# Fitting a nanobody to a strand edge and a helix

How does a binder grip a surface where nonpolar side chains and exposed backbone lie among charged groups? It has to cover the nonpolar patch and replace the hydrogen bonds that water provided, without burying an unpaired charge. That is the problem posed by this site on PTS sugar transporter subunit IIB from Mediterraneibacter. All structures and binding outcomes here come from computation rather than experiment.

Target sequence: MQGRPVKILIACGSGIATSTLAAQGVREICEERGIEAVIQKSNMSEVMSKASQVDIVFTTNMYREELPVPLMSVTALITGIGEEAVKKKCGDLLEEVASKI

Starting nanobody: EVQLQASGGGLVQAGGSLRLSCAASGRGFVAVITAWFRQAPGKEREFVTAIYVIDGSTSYTDSVKGRFTISRDNAKNTVYLEMNSLKPEDTAVYYCATTQLYDVPDVSLESEYAYWGQGTQVTVSS

The two are predicted to dock like this:
């Protein structure tokens, strides 16, 4: 049982439209899995400073710095290429994060 | 902070078995990929096996396929390496390593892992 909402940071390097689509995709995954979440959006330059304030970071760009929390690309939610696999991986990771907070 | 504790090493006869454990500590830490590397005397450290902790998918170096099995227990934040049919050439210090980064292009590269355990000695006598 989750004690509090999972804090999610979604970081995008381009366009507000891509961050909105990624946030909606992640929100749908949370709803399907019964995970309470709070979603915050940022640009890529803020990721390092904001990562310590959230439980997990998703990006729509290739970003591969070690953070104090898990990091995964959800670009497939925007492009549609490999979307079902990314939805499963994203949901599984979110469940693991939720179980540890 | 985050610590990896590798244990389970020891001295065993050729053909024997050992089970190594890699326990991750740290409140809220989520291991995403965990790997075992080994370093024999006088040799460079080499990749042995890795597991994506979240979905259970695995990778093995050719020399251990069929003999070694990597597995996970997410509730205990622990990864296991079951080593069977051990040979003298498996003698090495075994290190576990982990990362919270999901998108890793090559799990066999040491540079992909941010967190490392101390290592546990495995010695296989003939």
């Amino acid at each position: 049982m989750q004690g509090r909402p999972v804090k999610i940071l979604i970081a995008c390097g381009s366009g507000i439209a891509t961050s909105t689509l990624a946030a909606q995709g992640v929100r749908e995954i949370c709803e399907e899995r019964g995970i309470e979440a709070v979603i915050q959006k940022s640009n890529m330059s803020e990721v390092m400073s904001k990562a310590s304030q959230v439980d997990i970071v998703f990006t729509t760009n290739m970003y591969r710095e070690e953070l104090p929390v898990p990091l995964m690309s959800v670009t497939a939610l925007i492009t549609g290429i490999g979307e079902e696999a990314v939805k499963k991986k994203c949901g599984d990771l979110l469940e693991e994060v939720a179980s540890k907070i | 902070e985050v610590q990896l504790q590798a244990s389970g090493g020891g001295l065993v006869q050729a053909g024997g078995s050992l089970r190594l454990s890699c326990a991750a500590s740290g409140r809220g830490f989520v291991a995403v990929i965990t790997a075992w590397f080994r370093q024999a005397p006088g040799k460079e450290r080499e990749f042995v096996t890795a597991i994506y902790v979240i979905d259970g998918s695995t990778s093995y170096t050719d020399s251990v396929k069929g003999r070694f099995t990597i597995s996970r227990d997410n509730a205990k934040n622990t990864v296991y390496l079951e080593m069977n049919s051990l040979k003298p050439e498996d003698t090495a210090v075994y290190y576990c390593a982990t990362t919270q980064l999901y998108d890793v292009p090559d799990v066999s590269l040491e540079s992909e892992y941010a967190y490392w355990g101390q290592g546990t000695q495995v010695t296989v006598s003939s």

Numbering is sequential along each chain, not by an antibody scheme. The nanobody's CDR3 lies along the target's loop and strand from Arg64 to Ser73, with binder Gln100 and Tyr102 pairing backbones with target Leu71. Binder Val30 in CDR1 and Ile54 in CDR2 reach a neighbouring helix.

Every substitution is made in the reference, the best nanobody so far, which at first is the starting design.

## Trial 1: Gln100Arg, Leu101Met and Tyr102Asp

Would these three CDR3 substitutions make the binder better?

Prediction: Probably not; it looks worse. The original residues hold the target's strand, with Tyr102 against target Met72 and Lys89. The variant cannot be placed reliably. Losing the aromatic ring may matter, but no substitution is isolated.

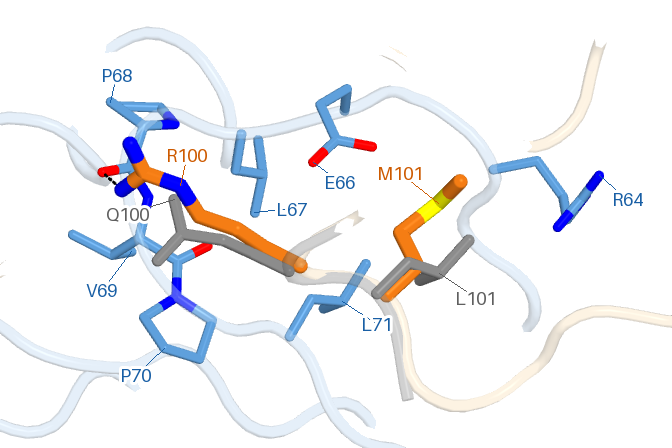
Gln100Arg and Leu101Met near target Arg64 and Glu66 to Leu71, with old side chains gray, new ones orange and target residues blue. Throughout, dashed lines are the polar contacts of just the one model drawn; the text counts only contacts that most of the models share.

## Trial 2: Val107Pro

Does Val107Pro help, hurt or make no difference?

Prediction: Neutral. Neither residue at this CDR3 position touches the target consistently. A salt bridge appears between binder Glu112 and target Arg64 without any overall gain, so valine stays.

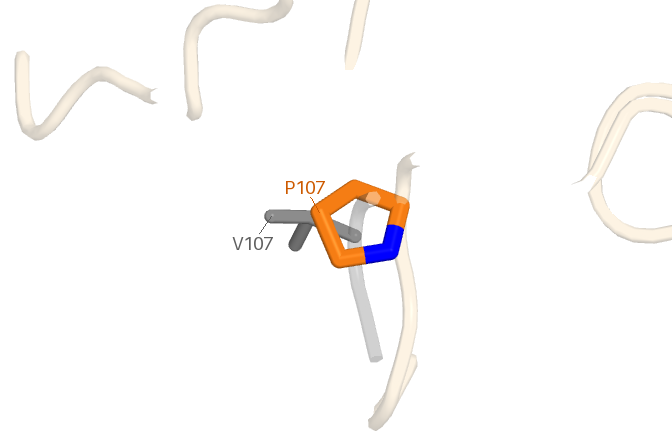
Val107Pro, with no target residue near enough to draw.

## Trial 3: Ile54Val

Should we consider Ile54Val a downgrade from the reference?

Prediction: No, an upgrade. Isoleucine rests on Asp92, Leu93 and Glu96 of the target helix; valine, one carbon smaller, keeps the latter two. It may fit more easily in this setting, though the contacts alone do not explain the gain. Val54 is carried forward.

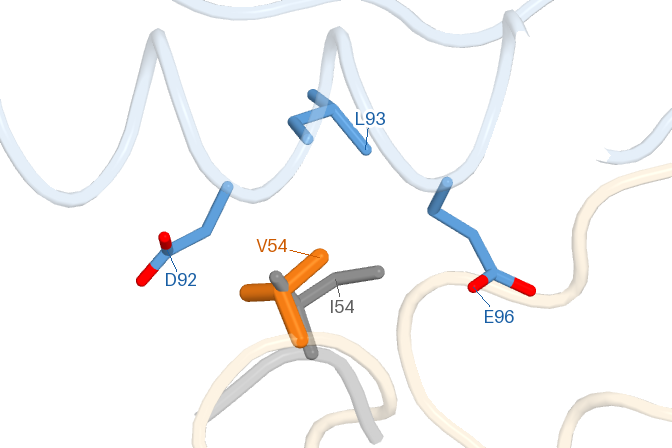
Ile54Val beside target Asp92, Leu93 and Glu96.

## Trial 4: Gly28Met, Phe29Tyr and Tyr115Asp

Would this triple variant outcompete the reference for the target?

Prediction: No, plausibly it would lose badly. In the reference, CDR1 residues Gly28 and Phe29 only graze target Lys100, and Tyr115 in CDR3 brushes target Glu66 and Leu67. No dependable binding mode emerges for the variant. An aspartate near Glu66 could be repelled, but either CDR1 change could also be responsible.

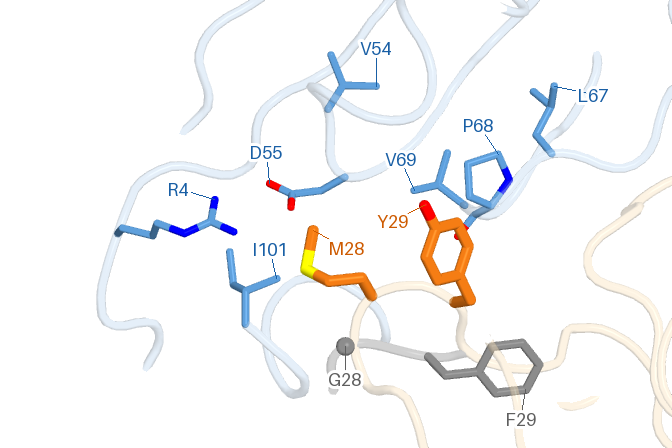
Gly28Met and Phe29Tyr, overlaid on the reference pose, with target residues including Leu67, Pro68 and Val69.

## Trial 5: Leu101Ile

Would Leu101Ile improve the binder?

Prediction: Probably not; it looks worse. This CDR3 leucine lies against target Arg64 and Leu71, whereas isoleucine meets Arg64 and Glu66. Branching closer to the backbone trades a nonpolar partner for a charged one, which may be the cost in this reference.

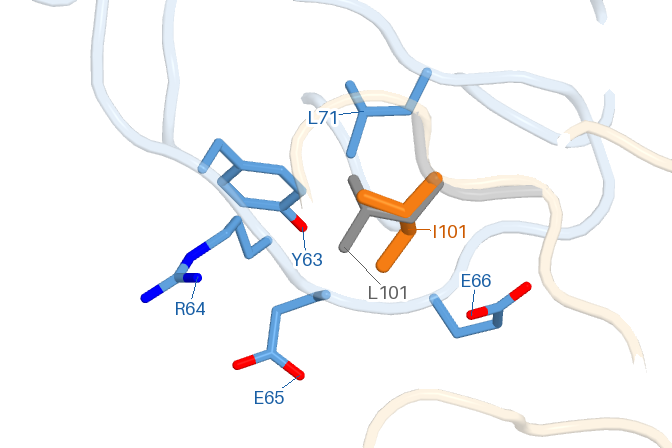
Leu101Ile among target Tyr63 to Glu66 and Leu71.

## Trial 6: Val30Thr, Val54Trp and Leu101Glu

How do these three rate together: helpful, harmful or neutral?

Prediction: Very harmful. Binder Val30 sits against target Pro70, Val97 and Lys100, Val54 against the helix, and Leu101 against target Arg64 and Leu71. Adding a hydroxyl, bulk and a charge may disrupt all three nonpolar contacts. The variant's placement is uncertain, and the effects cannot be separated.

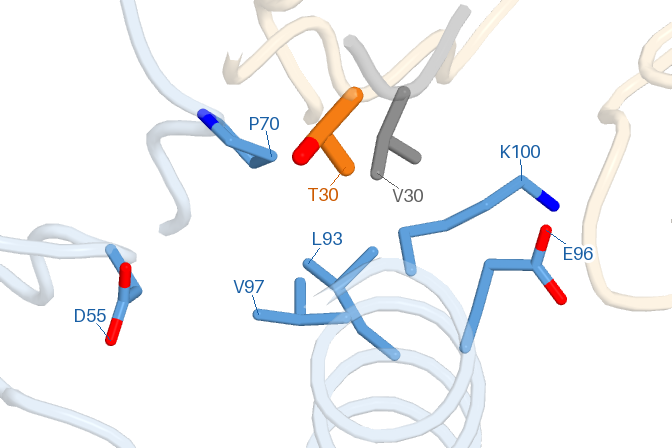
Val30Thr, overlaid on the reference pose, near target Pro70, Val97 and Lys100.

## Trial 7: Gly28Asp

Is Gly28Asp a step down from the reference?

Prediction: No, essentially a lateral move. Glycine skims target Lys100, and aspartate skims target Lys100 and Ile101. A nearby opposite charge does not guarantee a salt bridge, and glycine stays.

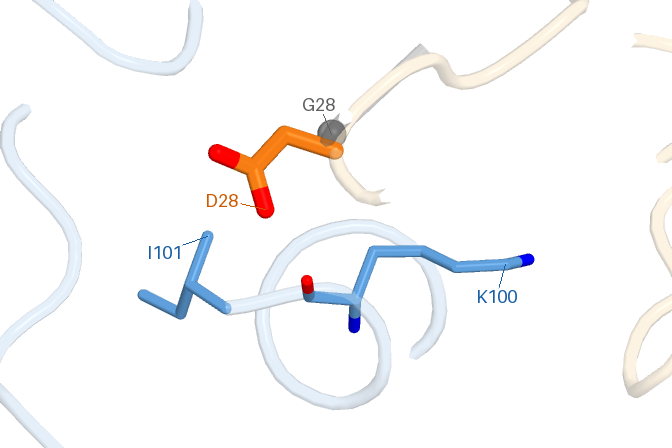
Gly28Asp near target Lys100 and Ile101.

## Trial 8: Val53Pro, Tyr102Phe and Asp103Ser

Would this combination beat the reference for the target?

Prediction: No, it would probably fall far behind. In the reference, Val53 has no lasting target contact, Tyr102 pairs with the strand, and Asp103 hydrogen-bonds to the backbone of target Ser73. The variant finds no convincing fit. Proline might distort CDR2, serine might not reach, or the tyrosine hydroxyl might be missed.

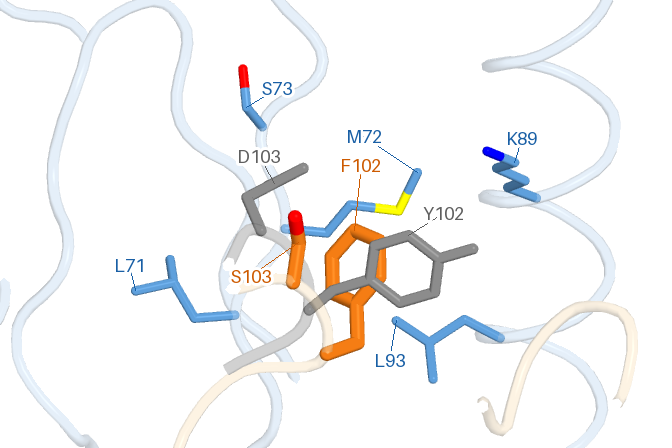
Tyr102Phe and Asp103Ser, overlaid on the reference pose, near target Leu71 to Ser73, Lys89 and Leu93.

## Trial 9: Val53Leu

Would Val53Leu alone make a better binder?

Prediction: Probably not; it looks far worse. Valine has no regular partner on the target, yet leucine leaves the complex poorly defined. Contacts do not explain this; perhaps valine supports the shape of CDR2.

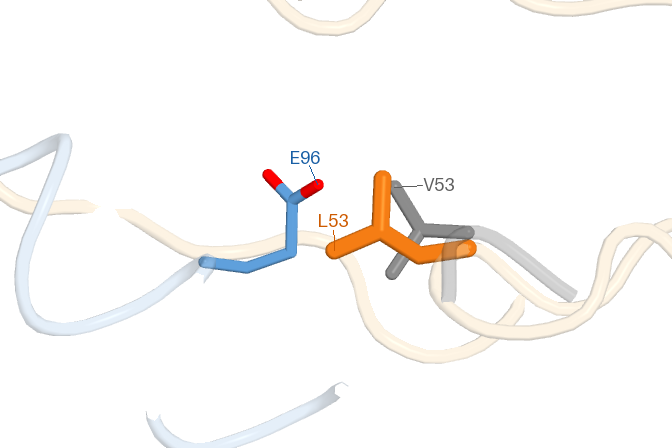
Val53Leu with target Glu96.

## Trial 10: Val30Gly, Asp55Ser and Pro105Gly

Do these three substitutions help, hurt or change nothing?

Prediction: They hurt greatly. Binder Val30 covers target Pro70 and Val97, Pro105 leans on target Arg64, and Asp55 in CDR2 makes no stable contact. The variant has no trustworthy placement. The glycines remove packing surface and may loosen the loops, though neither is tested alone.

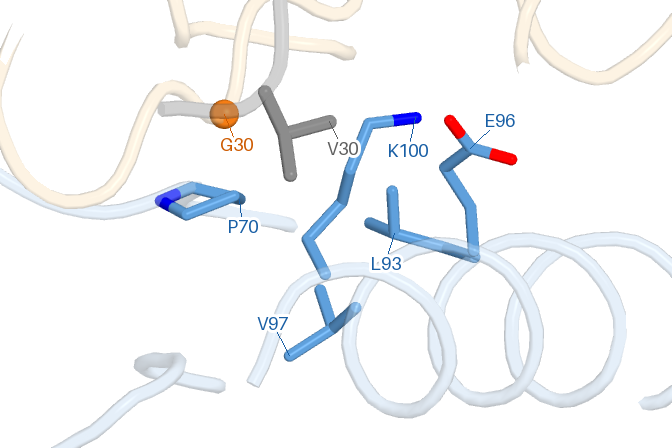
Val30Gly, overlaid on the reference pose, near target Pro70, Val97 and Lys100.

## Trial 11: Thr99Tyr

Should Thr99Tyr count as a downgrade?

Prediction: Yes, a large one. This CDR3 threonine hydrogen-bonds to target Glu66. Tyrosine also has a hydroxyl, but its ring probably carries it too far out, and no reliable complex results.

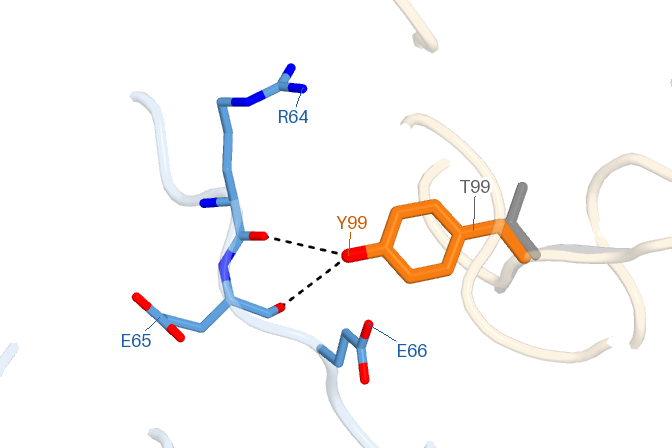
Thr99Tyr near target Arg64, Glu65 and Glu66.

## Trial 12: Val30Ile

Would the Val30Ile variant outcompete the reference?

Prediction: No, plausibly it would lose. Isoleucine keeps valine's contacts with target Pro70, Val97 and Lys100 and adds Glu96. More contact need not be better: the extra carbon may crowd a space that valine already fills.

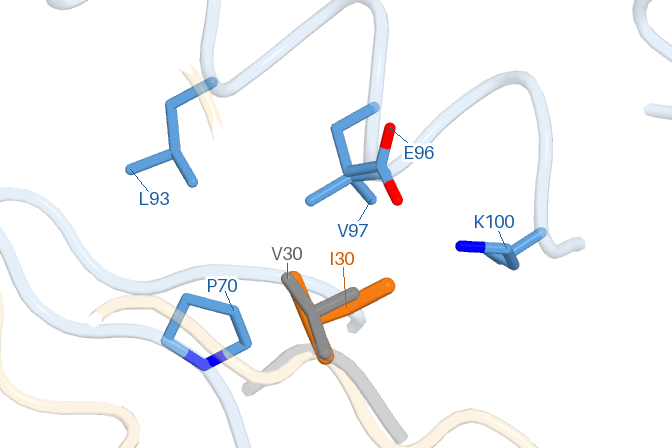
Val30Ile among target Pro70, Leu93, Glu96, Val97 and Lys100.

## Trial 13: Thr99Asp

Would Thr99Asp make the binder better?

Prediction: Probably not; it looks much worse. A hydrogen-bond donor to target Glu66 becomes a like charge, and the binding mode turns uncertain. Taken with Thr99Tyr, this suggests that the position needs a small, neutral donor.

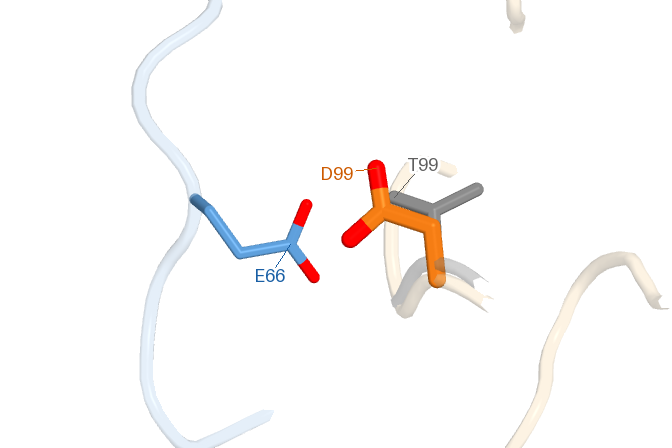
Thr99Asp, overlaid on the reference pose, beside target Glu66.

## Trial 14: Asp103Leu, Glu112Trp and Ala114His

Is this CDR3 trio helpful, harmful or neutral?

Prediction: Strongly harmful. In the reference, Asp103 bonds to target Ser73, Glu112 grazes target Arg64, and Ala114 rests on target Glu66. The variant's position is unresolved. Leucine's side chain cannot hydrogen-bond and both new rings add bulk, so any of the three could contribute.

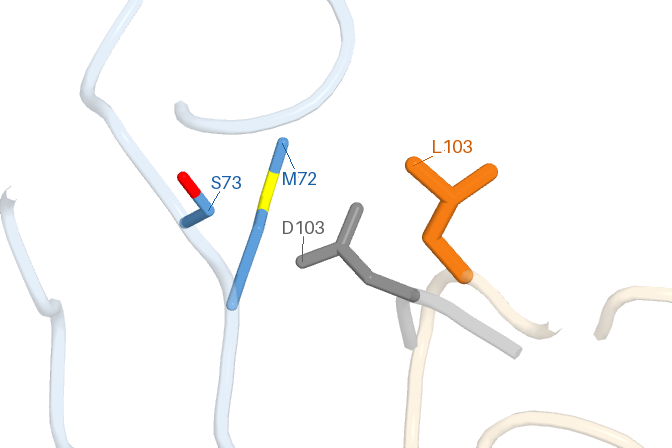
Asp103Leu, overlaid on the reference pose, near target Met72 and Ser73.

## Trial 15: Tyr52His

Should we regard Tyr52His as a downgrade?

Prediction: No, a large upgrade. Neither residue at this CDR2 position contacts the target steadily, although binder Asp103 gains a backbone hydrogen bond to target Arg64. The smaller ring may let the loops settle differently, but direct contacts offer no explanation. His52 joins Val54 in the reference.

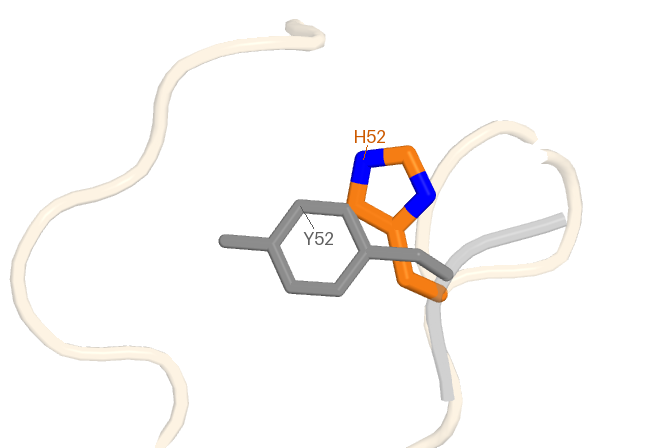
Tyr52His, with no target residue near enough to draw.

## Trial 16: Val54Ile, Gln100Arg and Leu101Ile

Would a variant with all three outcompete the reference?

Prediction: Yes, plausibly it would. Val54, now touching target Asp92 and Leu93, reverts to isoleucine and adds Glu96. Arg100 keeps glutamine's hydrogen bonds to target Glu66, Pro68 and Leu71 and extends its packing to Pro68. Position 101 shifts from target Glu66 and Leu71 to Arg64 and Glu66, and binder Tyr115 settles against Glu66.

Both isoleucines fare worse in earlier single comparisons, and Arg100 belongs to a losing trio. His52 may change what fits, or the substitutions may cooperate; none earns the credit alone. All three are carried forward.

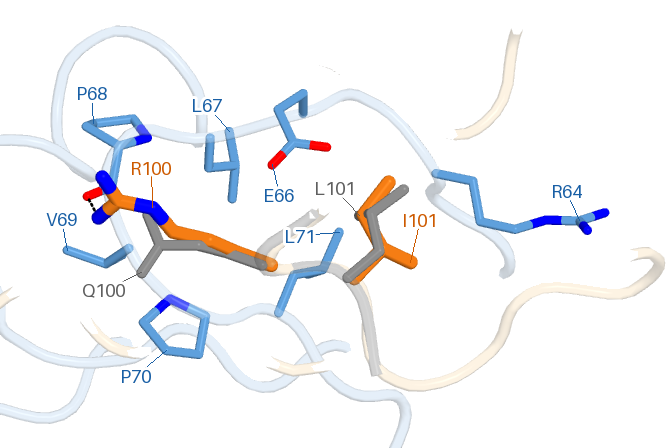
Gln100Arg and Leu101Ile near target Arg64 and Glu66 to Leu71.

## Trial 17: Tyr102Arg

Would Tyr102Arg improve the binder?

Prediction: Probably not; it looks far worse. Backbone pairing with target Leu71 and contact with Met72 survive. But where the ring lay against target Lys89, arginine brings a second positive charge, which probably repels it.

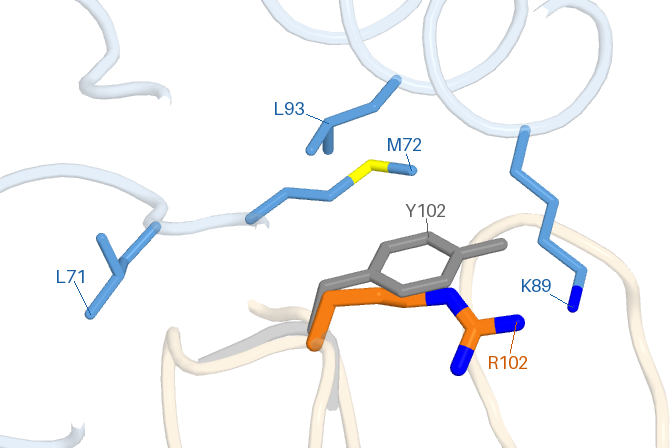
Tyr102Arg among target Leu71, Met72, Lys89 and Leu93.

## What this target wants

The best design comes from trial 16 and is predicted to be far better than the start. It differs by Tyr52His, Gln100Arg and Leu101Ile.

Final nanobody: EVQLQASGGGLVQAGGSLRLSCAASGRGFVAVITAWFRQAPGKEREFVTAIHVIDGSTSYTDSVKGRFTISRDNAKNTVYLEMNSLKPEDTAVYYCATTRIYDVPDVSLESEYAYWGQGTQVTVSS

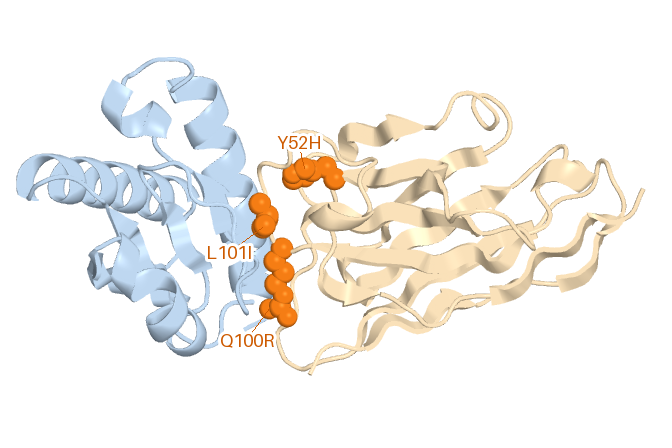
The final complex, with the target pale blue, the binder pale orange and side chains that differ from the start as orange spheres.

The predictions favor a CDR3 whose positions 100 and 102 pair backbones with target Leu71. Around that pairing they favor a small hydroxyl donor at 99 for target Glu66, tyrosine at 102 against target Met72 and Lys89, and keeping Asp103 for the backbone of target Ser73. Arg100 and Ile101 are supported only together, alongside His52 and Ile54.

Against the helix, they favor compact nonpolar side chains: valine at binder position 30, and valine or isoleucine at 54, depending on context. His52 and Val53 appear to matter even without steady target contacts.

They disfavor bulk or negative charge at 99, positive charge at 102, and larger side chains at 30 or 53.